# Side-chain recognition between a nanobody and a phosphotyrosine phosphatase domain protein

The target was a phosphotyrosine protein phosphatase I domain-containing protein from Cucujiformia.

Target sequence, possibly a single domain of the protein: MQIEDEDFLEFDYIFGMDDKNISNLKGQQPPESRAKILLLGDFDPEGDKIIRDPYYDSGSEGFEKCYQQCVRSCNGFLDQLEQGKI

Starting nanobody (VHH), numbered sequentially along the chain: QVQLVESGGGSVQAGGSLRLSCAASGQTDGISSIGWFRQAPGKEREGVAALFLRGGTTYYADSVKGRFTVSLDNAKNTVYLQMNSLKPEDTALYYCAAYRLIPHSGFFIIMRTYWGQGTQVTVSA

In silico complex, binder last:
């Protein structure tokens, strides 16, 4: 994990891809940080909550799925933010 | 990093029209959405309309559907809010906001929100 303490202080939201990622980010967050650490897939309208790292996949299918999950989830988050639900 | 400048506010009679502009400059790569919010005196800030730059989808609050239209001029990095059939209830300070999403090493995404200074819209009965 290469996030810096300064990053926690400058950003409003930090999205982790899975539960382990979330735990690691929260463990690194400085006490003065106001950034909200959220599971990105919680905002996926298709309900795919966990975004798996495709790094070791032997084809492009894993990367394509990850990309689509990220796009859907980011759009879902922004839609909820605009609606005042977050 | 990102500067947003609103313009186009003013006073208008009920039934009239105004077009607001939100010009973005600076590090605009990674902006995924630009939205319009408004705040009337004594009320909470509320979302009005948004444009999601990937795919061009839009959101509108129920109170403005059919009357307001959001659009983008890519060449100018400017989002417009066309407001028609204005009502006294639309009177508010209107803000634009940009949401910049940044993929980070370590398999996570970071978001920062940027706000403009606001532009006043006043609709007389």
């Amino acid at each position: 994990m290469q996030i810096e303490d300064e990053d926690f202080l400058e950003f409003d939201y930090i999205f982790g891809m899975d539960d382990k990622n979330i735990s690691n980010l929260k463990g690194q967050q400085p006490p003065e940080s106001r950034a909200k650490i959220l599971l990105l897939g919680d905002f996926d309208p298709e309900g795919d909550k966990i975004i798996r790292d495709p790094y070791y996949d032997s084809g492009s299918e894993g990367f394509e799925k990850c990309y689509q999950q990220c796009v859907r989830s980011c759009n879902g988050f922004l839609d909820q933010l605009e609606q005042g639900k977050i | 990093q990102v500067q947003l400048v609103e313009s186009g506010g003013g006073s208008v009679q009920a039934g009239g029209s105004l077009r607001l502009s939100c010009a973005a400059s600076g590090q605009t790569d990674g902006i995924s959405s630009i939205g319009w919010f408004r705040q009337a005196p004594g009320k909470e800030r509320e979302g009005v309309a948004a444009l999601f730059l990937r795919g061009g989808t839009t959101y509108y609050a129920d109170s403005v559907k059919g009357r307001f239209t959001v659009s983008l001029d890519n060449a100018k990095n400017t989002v417009y809010l066309q407001m028609n059939s204005l009502k006294p209830e639309d009177t508010a300070l209107y803000y634009c906001a940009a949401y910049r999403l940044i993929p980070h090493s370590g398999f996570f995404i970071i978001m920062r929100t940027y706000w403009g200074q606001g532009t006043q819209v006043t609709v007389s009965a």

All structures and binding effects described here are model predictions, and experiments might show otherwise.

Trial 1. The mutation F108I gave a binder predicted to be looser than the running best, at this point the starting design. In the binder's CDR3 loop, F108 had rested against target M1, I3, I14 and L25, an entirely hydrophobic group. The variant could not be placed on the target with confidence, so its contacts were unknown. Isoleucine is also hydrophobic, but it may have lacked the reach and breadth that let the ring span these residues.

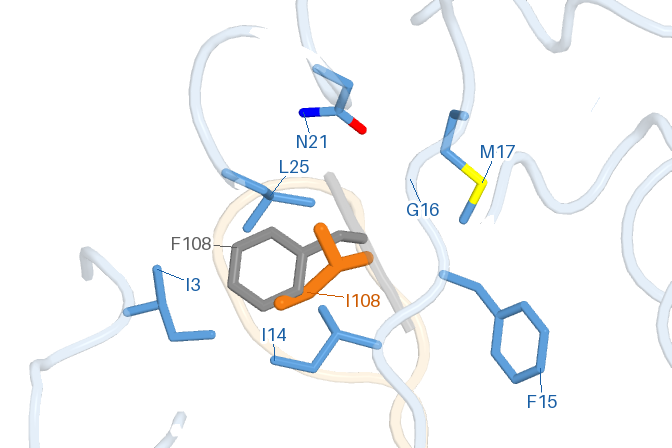
F108I, with the old side chain in gray, the new one in orange and target residues, including I3, I14, N21 and L25, in blue. Here and below, any dashes link polar atoms that lie close in one sampled model; the text counts only contacts that most of the models share.

Trial 2. With L101I in place, predicted binding was weaker than for the running best. The CDR3 leucine had touched C74 on a target helix, whereas the isoleucine variant had no reliable pose. Because the two side chains are isomers, shape was the likely cause: moving the branch next to the backbone changes both the preferred loop conformation and the surface offered to the target.

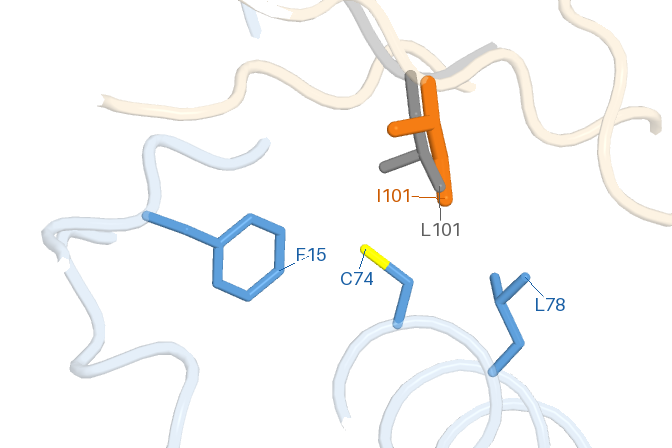
L101I beside target F15, C74 and L78.

Trial 3. For the binder carrying Y59L, the modelled association was on par with the running best, and the mutation was not kept. Y59, in CDR2, had lain against target E82 and Q83 at the end of a helix. The placement of the variant was uncertain, so the contacts could not show whether leucine took over that role.

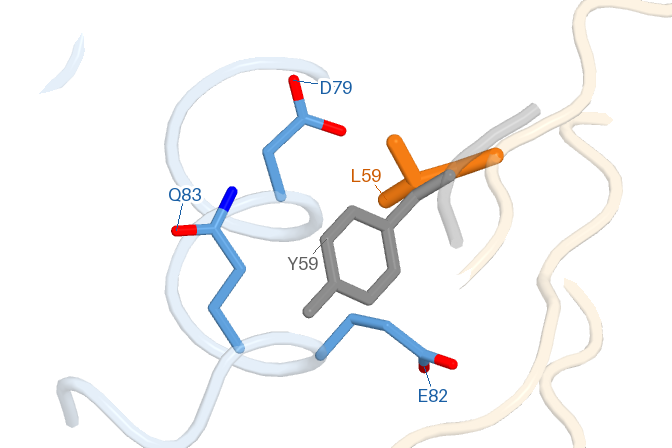
Y59L near target D79, E82 and Q83.

Trial 4. In the presence of I109V, computed binding was diminished relative to the running best. I109 of CDR3 had formed a main-chain hydrogen bond with the backbone of F15 in a target strand, while its side chain met target F15, M17 and C70. No dependable pose emerged for the variant. Valine keeps the branching of isoleucine but is a carbon shorter, which suggested that this hydrophobic site was sensitive to incomplete filling.

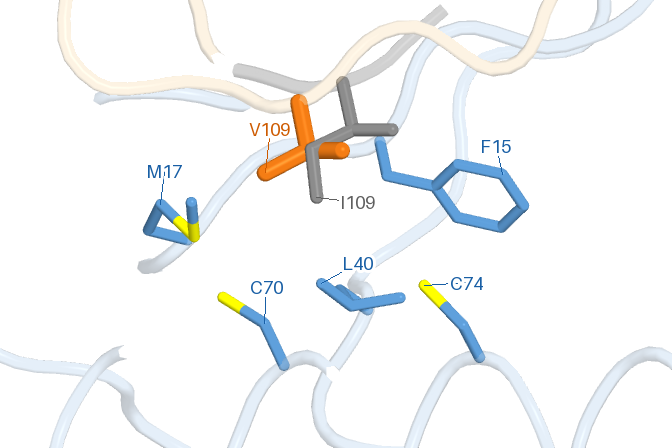
I109V among target F15, M17, L40, C70 and C74.

Trial 5. Once F107K was introduced, the binder was expected to hold the target more loosely than the running best did. The CDR3 phenylalanine had nestled against target M17, C66 and the loop formed by I51, R52, D53 and P54. Lysine might in principle have paired with target D53, but there was no trustworthy pose to support this. A flexible, charged chain was probably a poor substitute for a broad nonpolar ring.

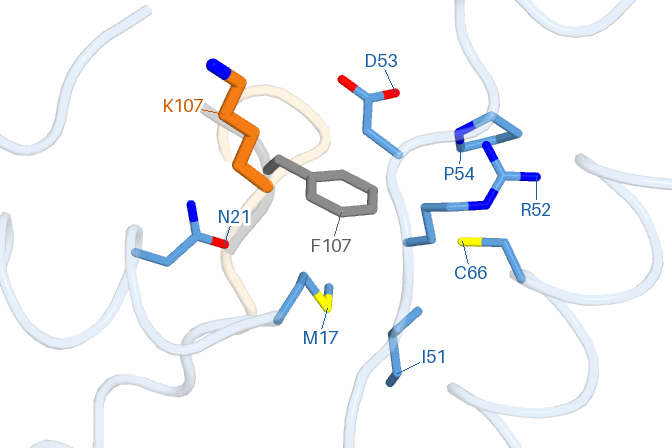
F107K with target M17, C66 and the loop from I51 to P54.

Trial 6. The I109T variant was predicted to be a looser binder than the running best. Its position on the target was unresolved, leaving open whether the backbone hydrogen bond to target F15 survived. Threonine resembles valine in size and carries a hydroxyl, so it plausibly both underfilled the site and brought polarity to the nonpolar surface of target F15, M17 and C70.

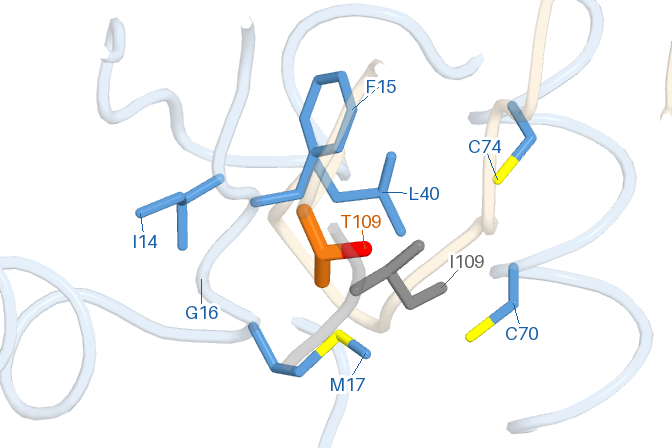
I109T laid onto the earlier design's pose, with target residues including F15, M17 and C70.

Trial 7. With F107S in place, modelled binding was weaker than for the running best, and no convincing complex was obtained. Serine is too small to cover the surface that phenylalanine had occupied across target M17, C66 and the I51 to P54 loop. Together with the lysine result, this pointed to a need for nonpolar bulk at binder position 107.

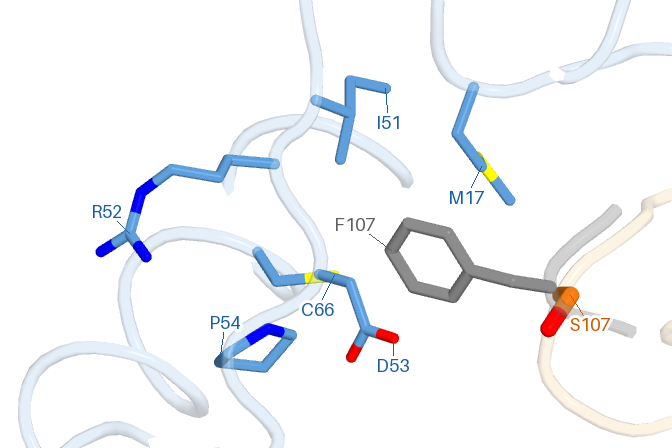
F107S with target M17, I51, R52, D53, P54 and C66.

Trial 8. For the binder carrying L53I, the predicted association was level with the running best, which stayed unchanged. Neither residue at this CDR2 position made lasting contact with the target. Elsewhere, binder F37, F52 and Y99 lost their packing against target E82, D79 and L78, respectively, at no evident cost. A neutral result was reasonable for a conservative exchange outside the contact surface.

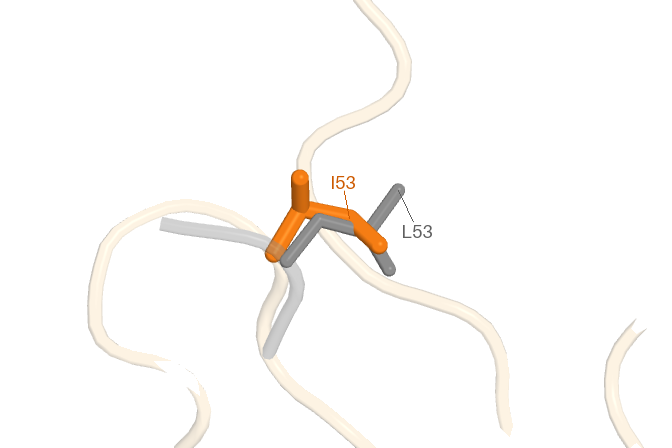
L53I, with the old binder laid onto the new pose and no target residue near enough to draw.

Trial 9. In the presence of Y59F, predicted binding fell below that of the running best. The mutation removed only the hydroxyl from the ring that had leaned on target E82 and Q83, yet the variant could not be positioned reliably. The hydroxyl may have suited those polar neighbors, but leucine also lacks it and had been tolerated in trial 3. The contacts did not explain the difference.

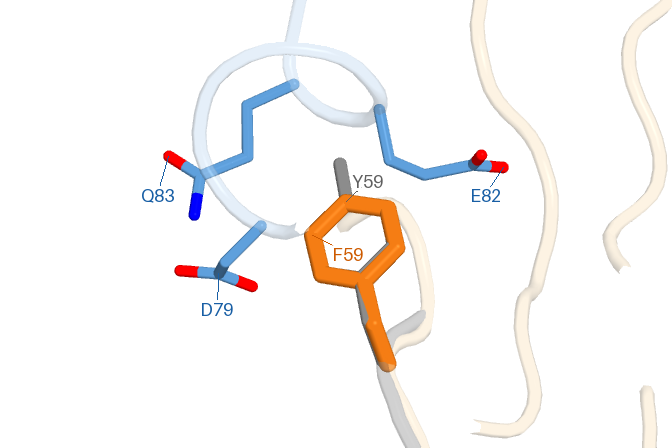
Y59F laid onto the earlier design's pose, near target D79, E82 and Q83.

Trial 10. Once I109F was made, the binder was computed to bind more loosely than the running best. Phenylalanine offered more hydrophobic surface to the site around target F15, M17 and C70, but yielded no well-defined pose. Since smaller, more polar and larger replacements had all fared worse, the site seemed to select for the particular size and shape of isoleucine.

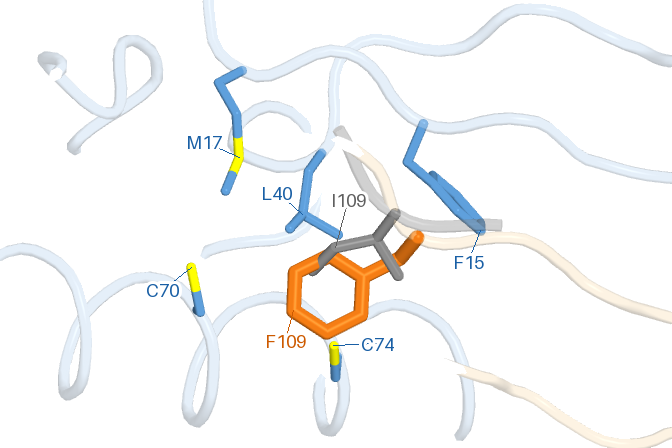
I109F among target F15, M17, L40, C70 and C74.

Trial 11. Y99L produced a binder expected to be looser than the running best, still the starting design. Y99 of CDR3 had covered L78 and L81 on a target helix, and the arrangement of the variant remained uncertain. Although leucine is chemically well matched to other leucines, it may have been too short to reach them from this position, and it also gave up the tyrosine hydroxyl.

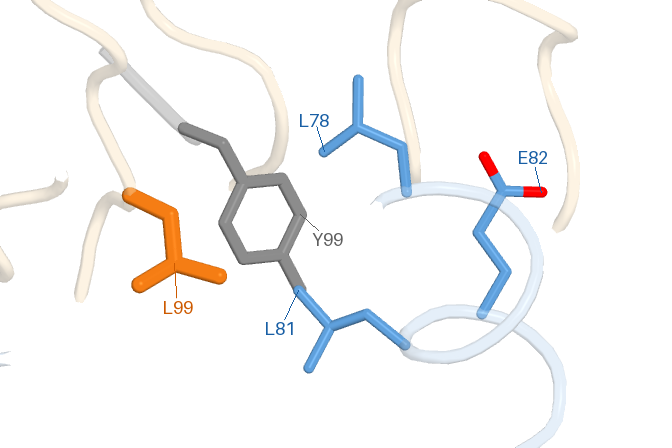
Y99L beside target L78, L81 and E82.

Trial 12. With I110L in place, predicted binding was much stronger than for the running best, and the mutation was carried forward. In this CDR3 position isoleucine had touched only target F11, whereas leucine also reached D7 and I14. Binder R54 gained a backbone hydrogen bond to target N75, and binder H104 and M111 gained packing against target M1 and F15, respectively. In exchange, binder F108 lost contact with target I14, and the side chain of binder T113 lost its hydrogen bond to target D12. Moving the branch outward probably let the side chain fit the hydrophobic surface better and the loop resettle around it.

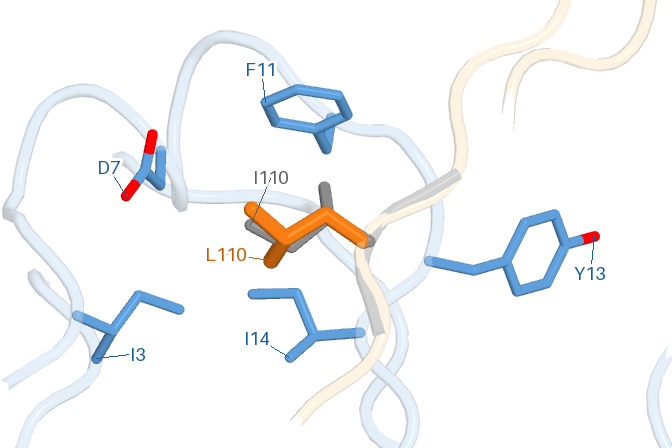
I110L with target I3, D7, F11, Y13 and I14.

Trial 13. For the binder carrying Y99F, the modelled association was strongly disfavored relative to the running best, now the I110L design. The ring still lay against target L78 and L81, and the only contact lost was the backbone hydrogen bond from binder R54 to target N75. The result implied that the tyrosine hydroxyl mattered, in keeping with Y99L, although the contacts did not account for so large a penalty.

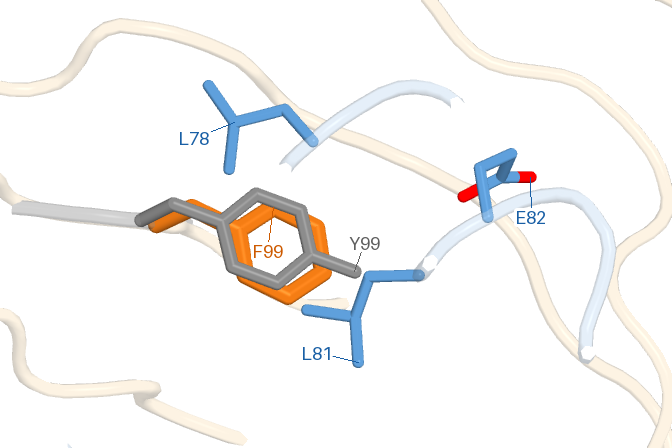
Y99F beside target L78, L81 and E82.

Trial 14. In the presence of G35D, computed binding was greatly diminished compared with the running best. G35 of CDR1 had only grazed target E82, and the aspartate variant had no credible pose. The mutation added both bulk and negative charge near that glutamate, so crowding, repulsion or both were likely responsible. Even a position with little contact can have little tolerance for change.

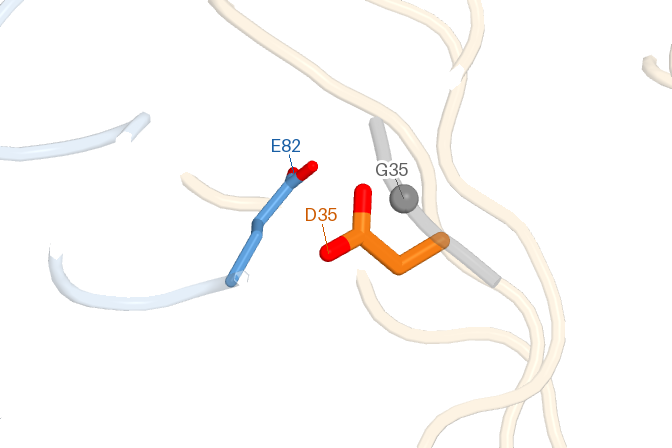
G35D near target E82.

Trial 15. Once Y59L was added to the I110L design, the binder was predicted to bind more loosely than the running best. Leucine touched target D79 instead of E82 and Q83. Binder A49 gained a backbone hydrogen bond to target E82, but binder F52 lost contact with target D79 and binder R54 lost its hydrogen bond to target N75, apparently an unfavorable trade. The same mutation had been neutral in trial 3, suggesting that its effect depended on the rest of the interface.

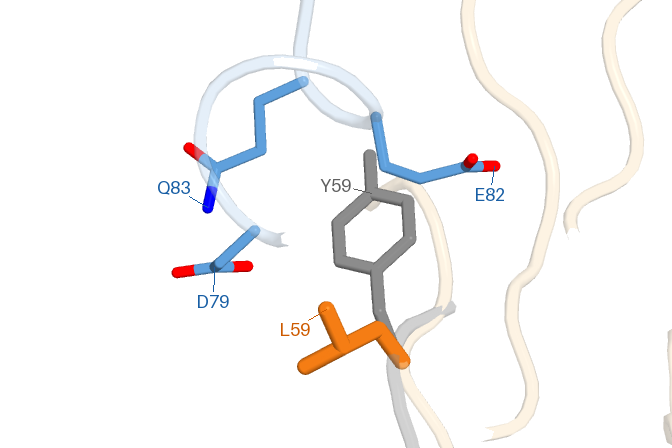
Y59L with target D79, E82 and Q83.

Trial 16. The mutation F52R gave a binder predicted to be far tighter than the running best, and it was retained alongside I110L. The CDR2 phenylalanine had rested on target L78 and D79. Arginine preserved the L78 contact, formed salt bridges with target D79 and E82, and hydrogen-bonded to both the side chain and backbone of target N75. It probably suited this helix because its aliphatic stem could cover the leucine while its positive tip complemented the acidic residues. New hydrogen bonds also joined binder S33 to target E82 and binder Y99 to the backbone of target L81, and binder H104 reached target I3. Binder R54, I102 and M111 gave up their respective contacts with target N75, F11 and F15.

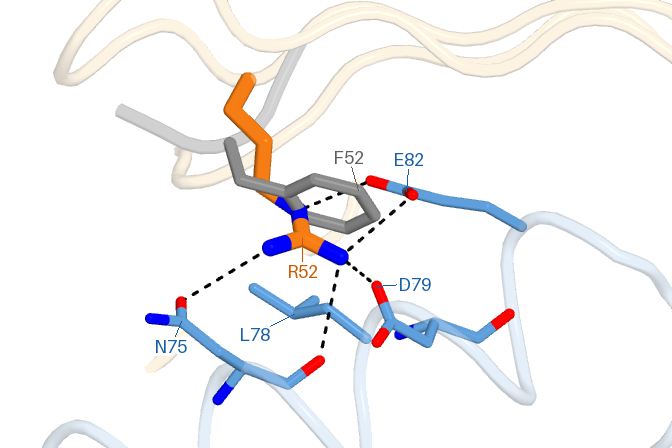
F52R facing target N75, L78, D79 and E82.

Trial 17. With R52N in place on the binder, expected binding was weaker than for the running best. Asparagine kept a hydrogen bond to target N75 but lost the bond to its backbone, the packing against L78 and the salt bridges to D79 and E82. Binder L101 also parted from target C74. New packing of binder S33 against target L78 and E82, and of binder R112 against target E10, did not compensate. Polarity alone thus seemed insufficient without the length and charge of arginine.

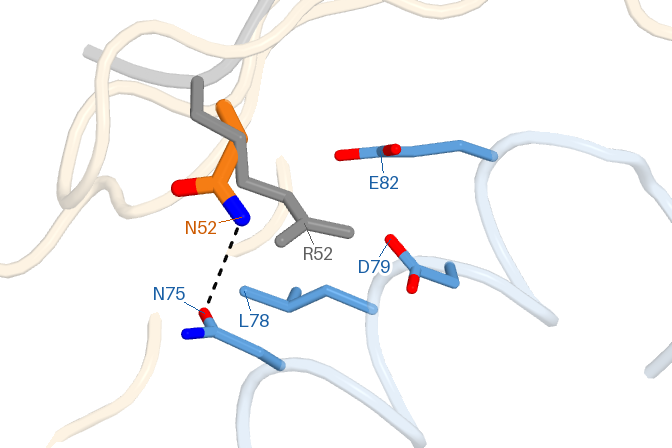
Binder mutation R52N facing target N75, L78, D79 and E82.

Trial 18. For the binder carrying S33V, the predicted association was strongly disfavored relative to the running best. The CDR1 serine had hydrogen-bonded to target E82, whereas valine merely pressed against L78 and E82. Binder F37 lost contact with target E82, and binder Y99 lost both its packing against target L78 and its hydrogen bond to the L81 backbone, though binder R112 gained contact with target E10. Valine probably deprived the carboxylate of a polar partner while displacing neighboring side chains.

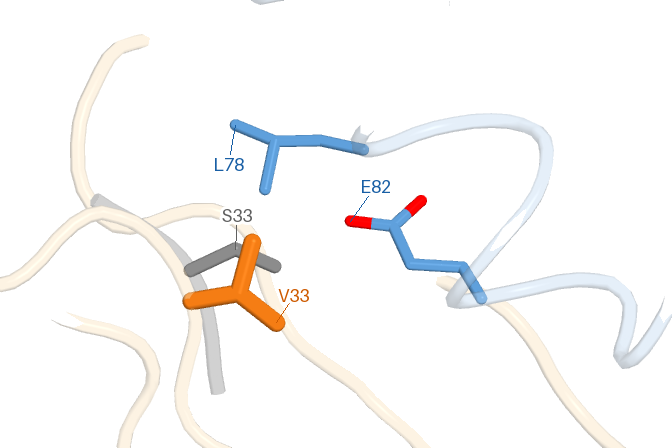
S33V beside target L78 and E82.

The best design overall carried I110L and F52R. It was predicted to bind far better than the starting nanobody, and its interface was modelled with confidence.

Final sequence: QVQLVESGGGSVQAGGSLRLSCAASGQTDGISSIGWFRQAPGKEREGVAALRLRGGTTYYADSVKGRFTVSLDNAKNTVYLQMNSLKPEDTALYYCAAYRLIPHSGFFILMRTYWGQGTQVTVSA

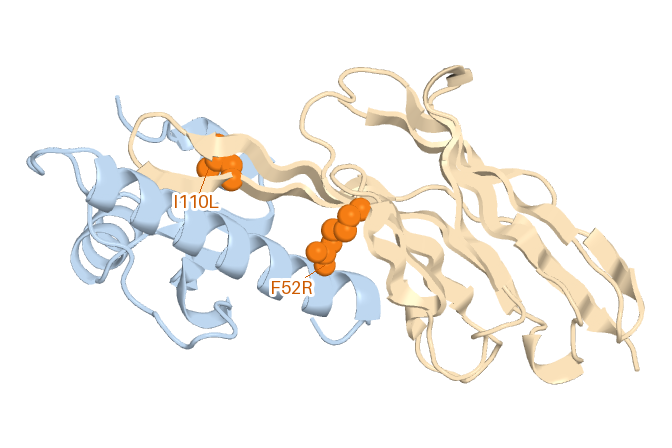
The whole final complex, with the target in pale blue, the binder in pale orange and the side chains changed by I110L and F52R as orange spheres.

Against this target, the predictions favored a hydrophobic CDR3 paired with a target strand. Binder I109 and M111 supplied backbone hydrogen bonds to target F15, D12 and Y13, and the surrounding side chains appeared to be selected by shape. The preferred residues were phenylalanine at binder positions 107 and 108, isoleucine at 109, and leucine at 101 and 110. Leucine and isoleucine were not interchangeable at either of the last two positions.

Along the target helix from N75 to Q83, the predictions favored nonpolar cover for L78 and L81 combined with polar partners for D79 and E82. On the binder this meant a long, positive arginine at 52, a small hydrogen-bonding serine at 33, and tyrosines at 59 and 99. The changes to avoid, on these predictions, were replacing the CDR3 phenylalanines with smaller or polar residues, resizing position 109, removing either tyrosine hydroxyl, and confronting target E82 with an acidic residue at binder position 35 or a branched nonpolar one at 33.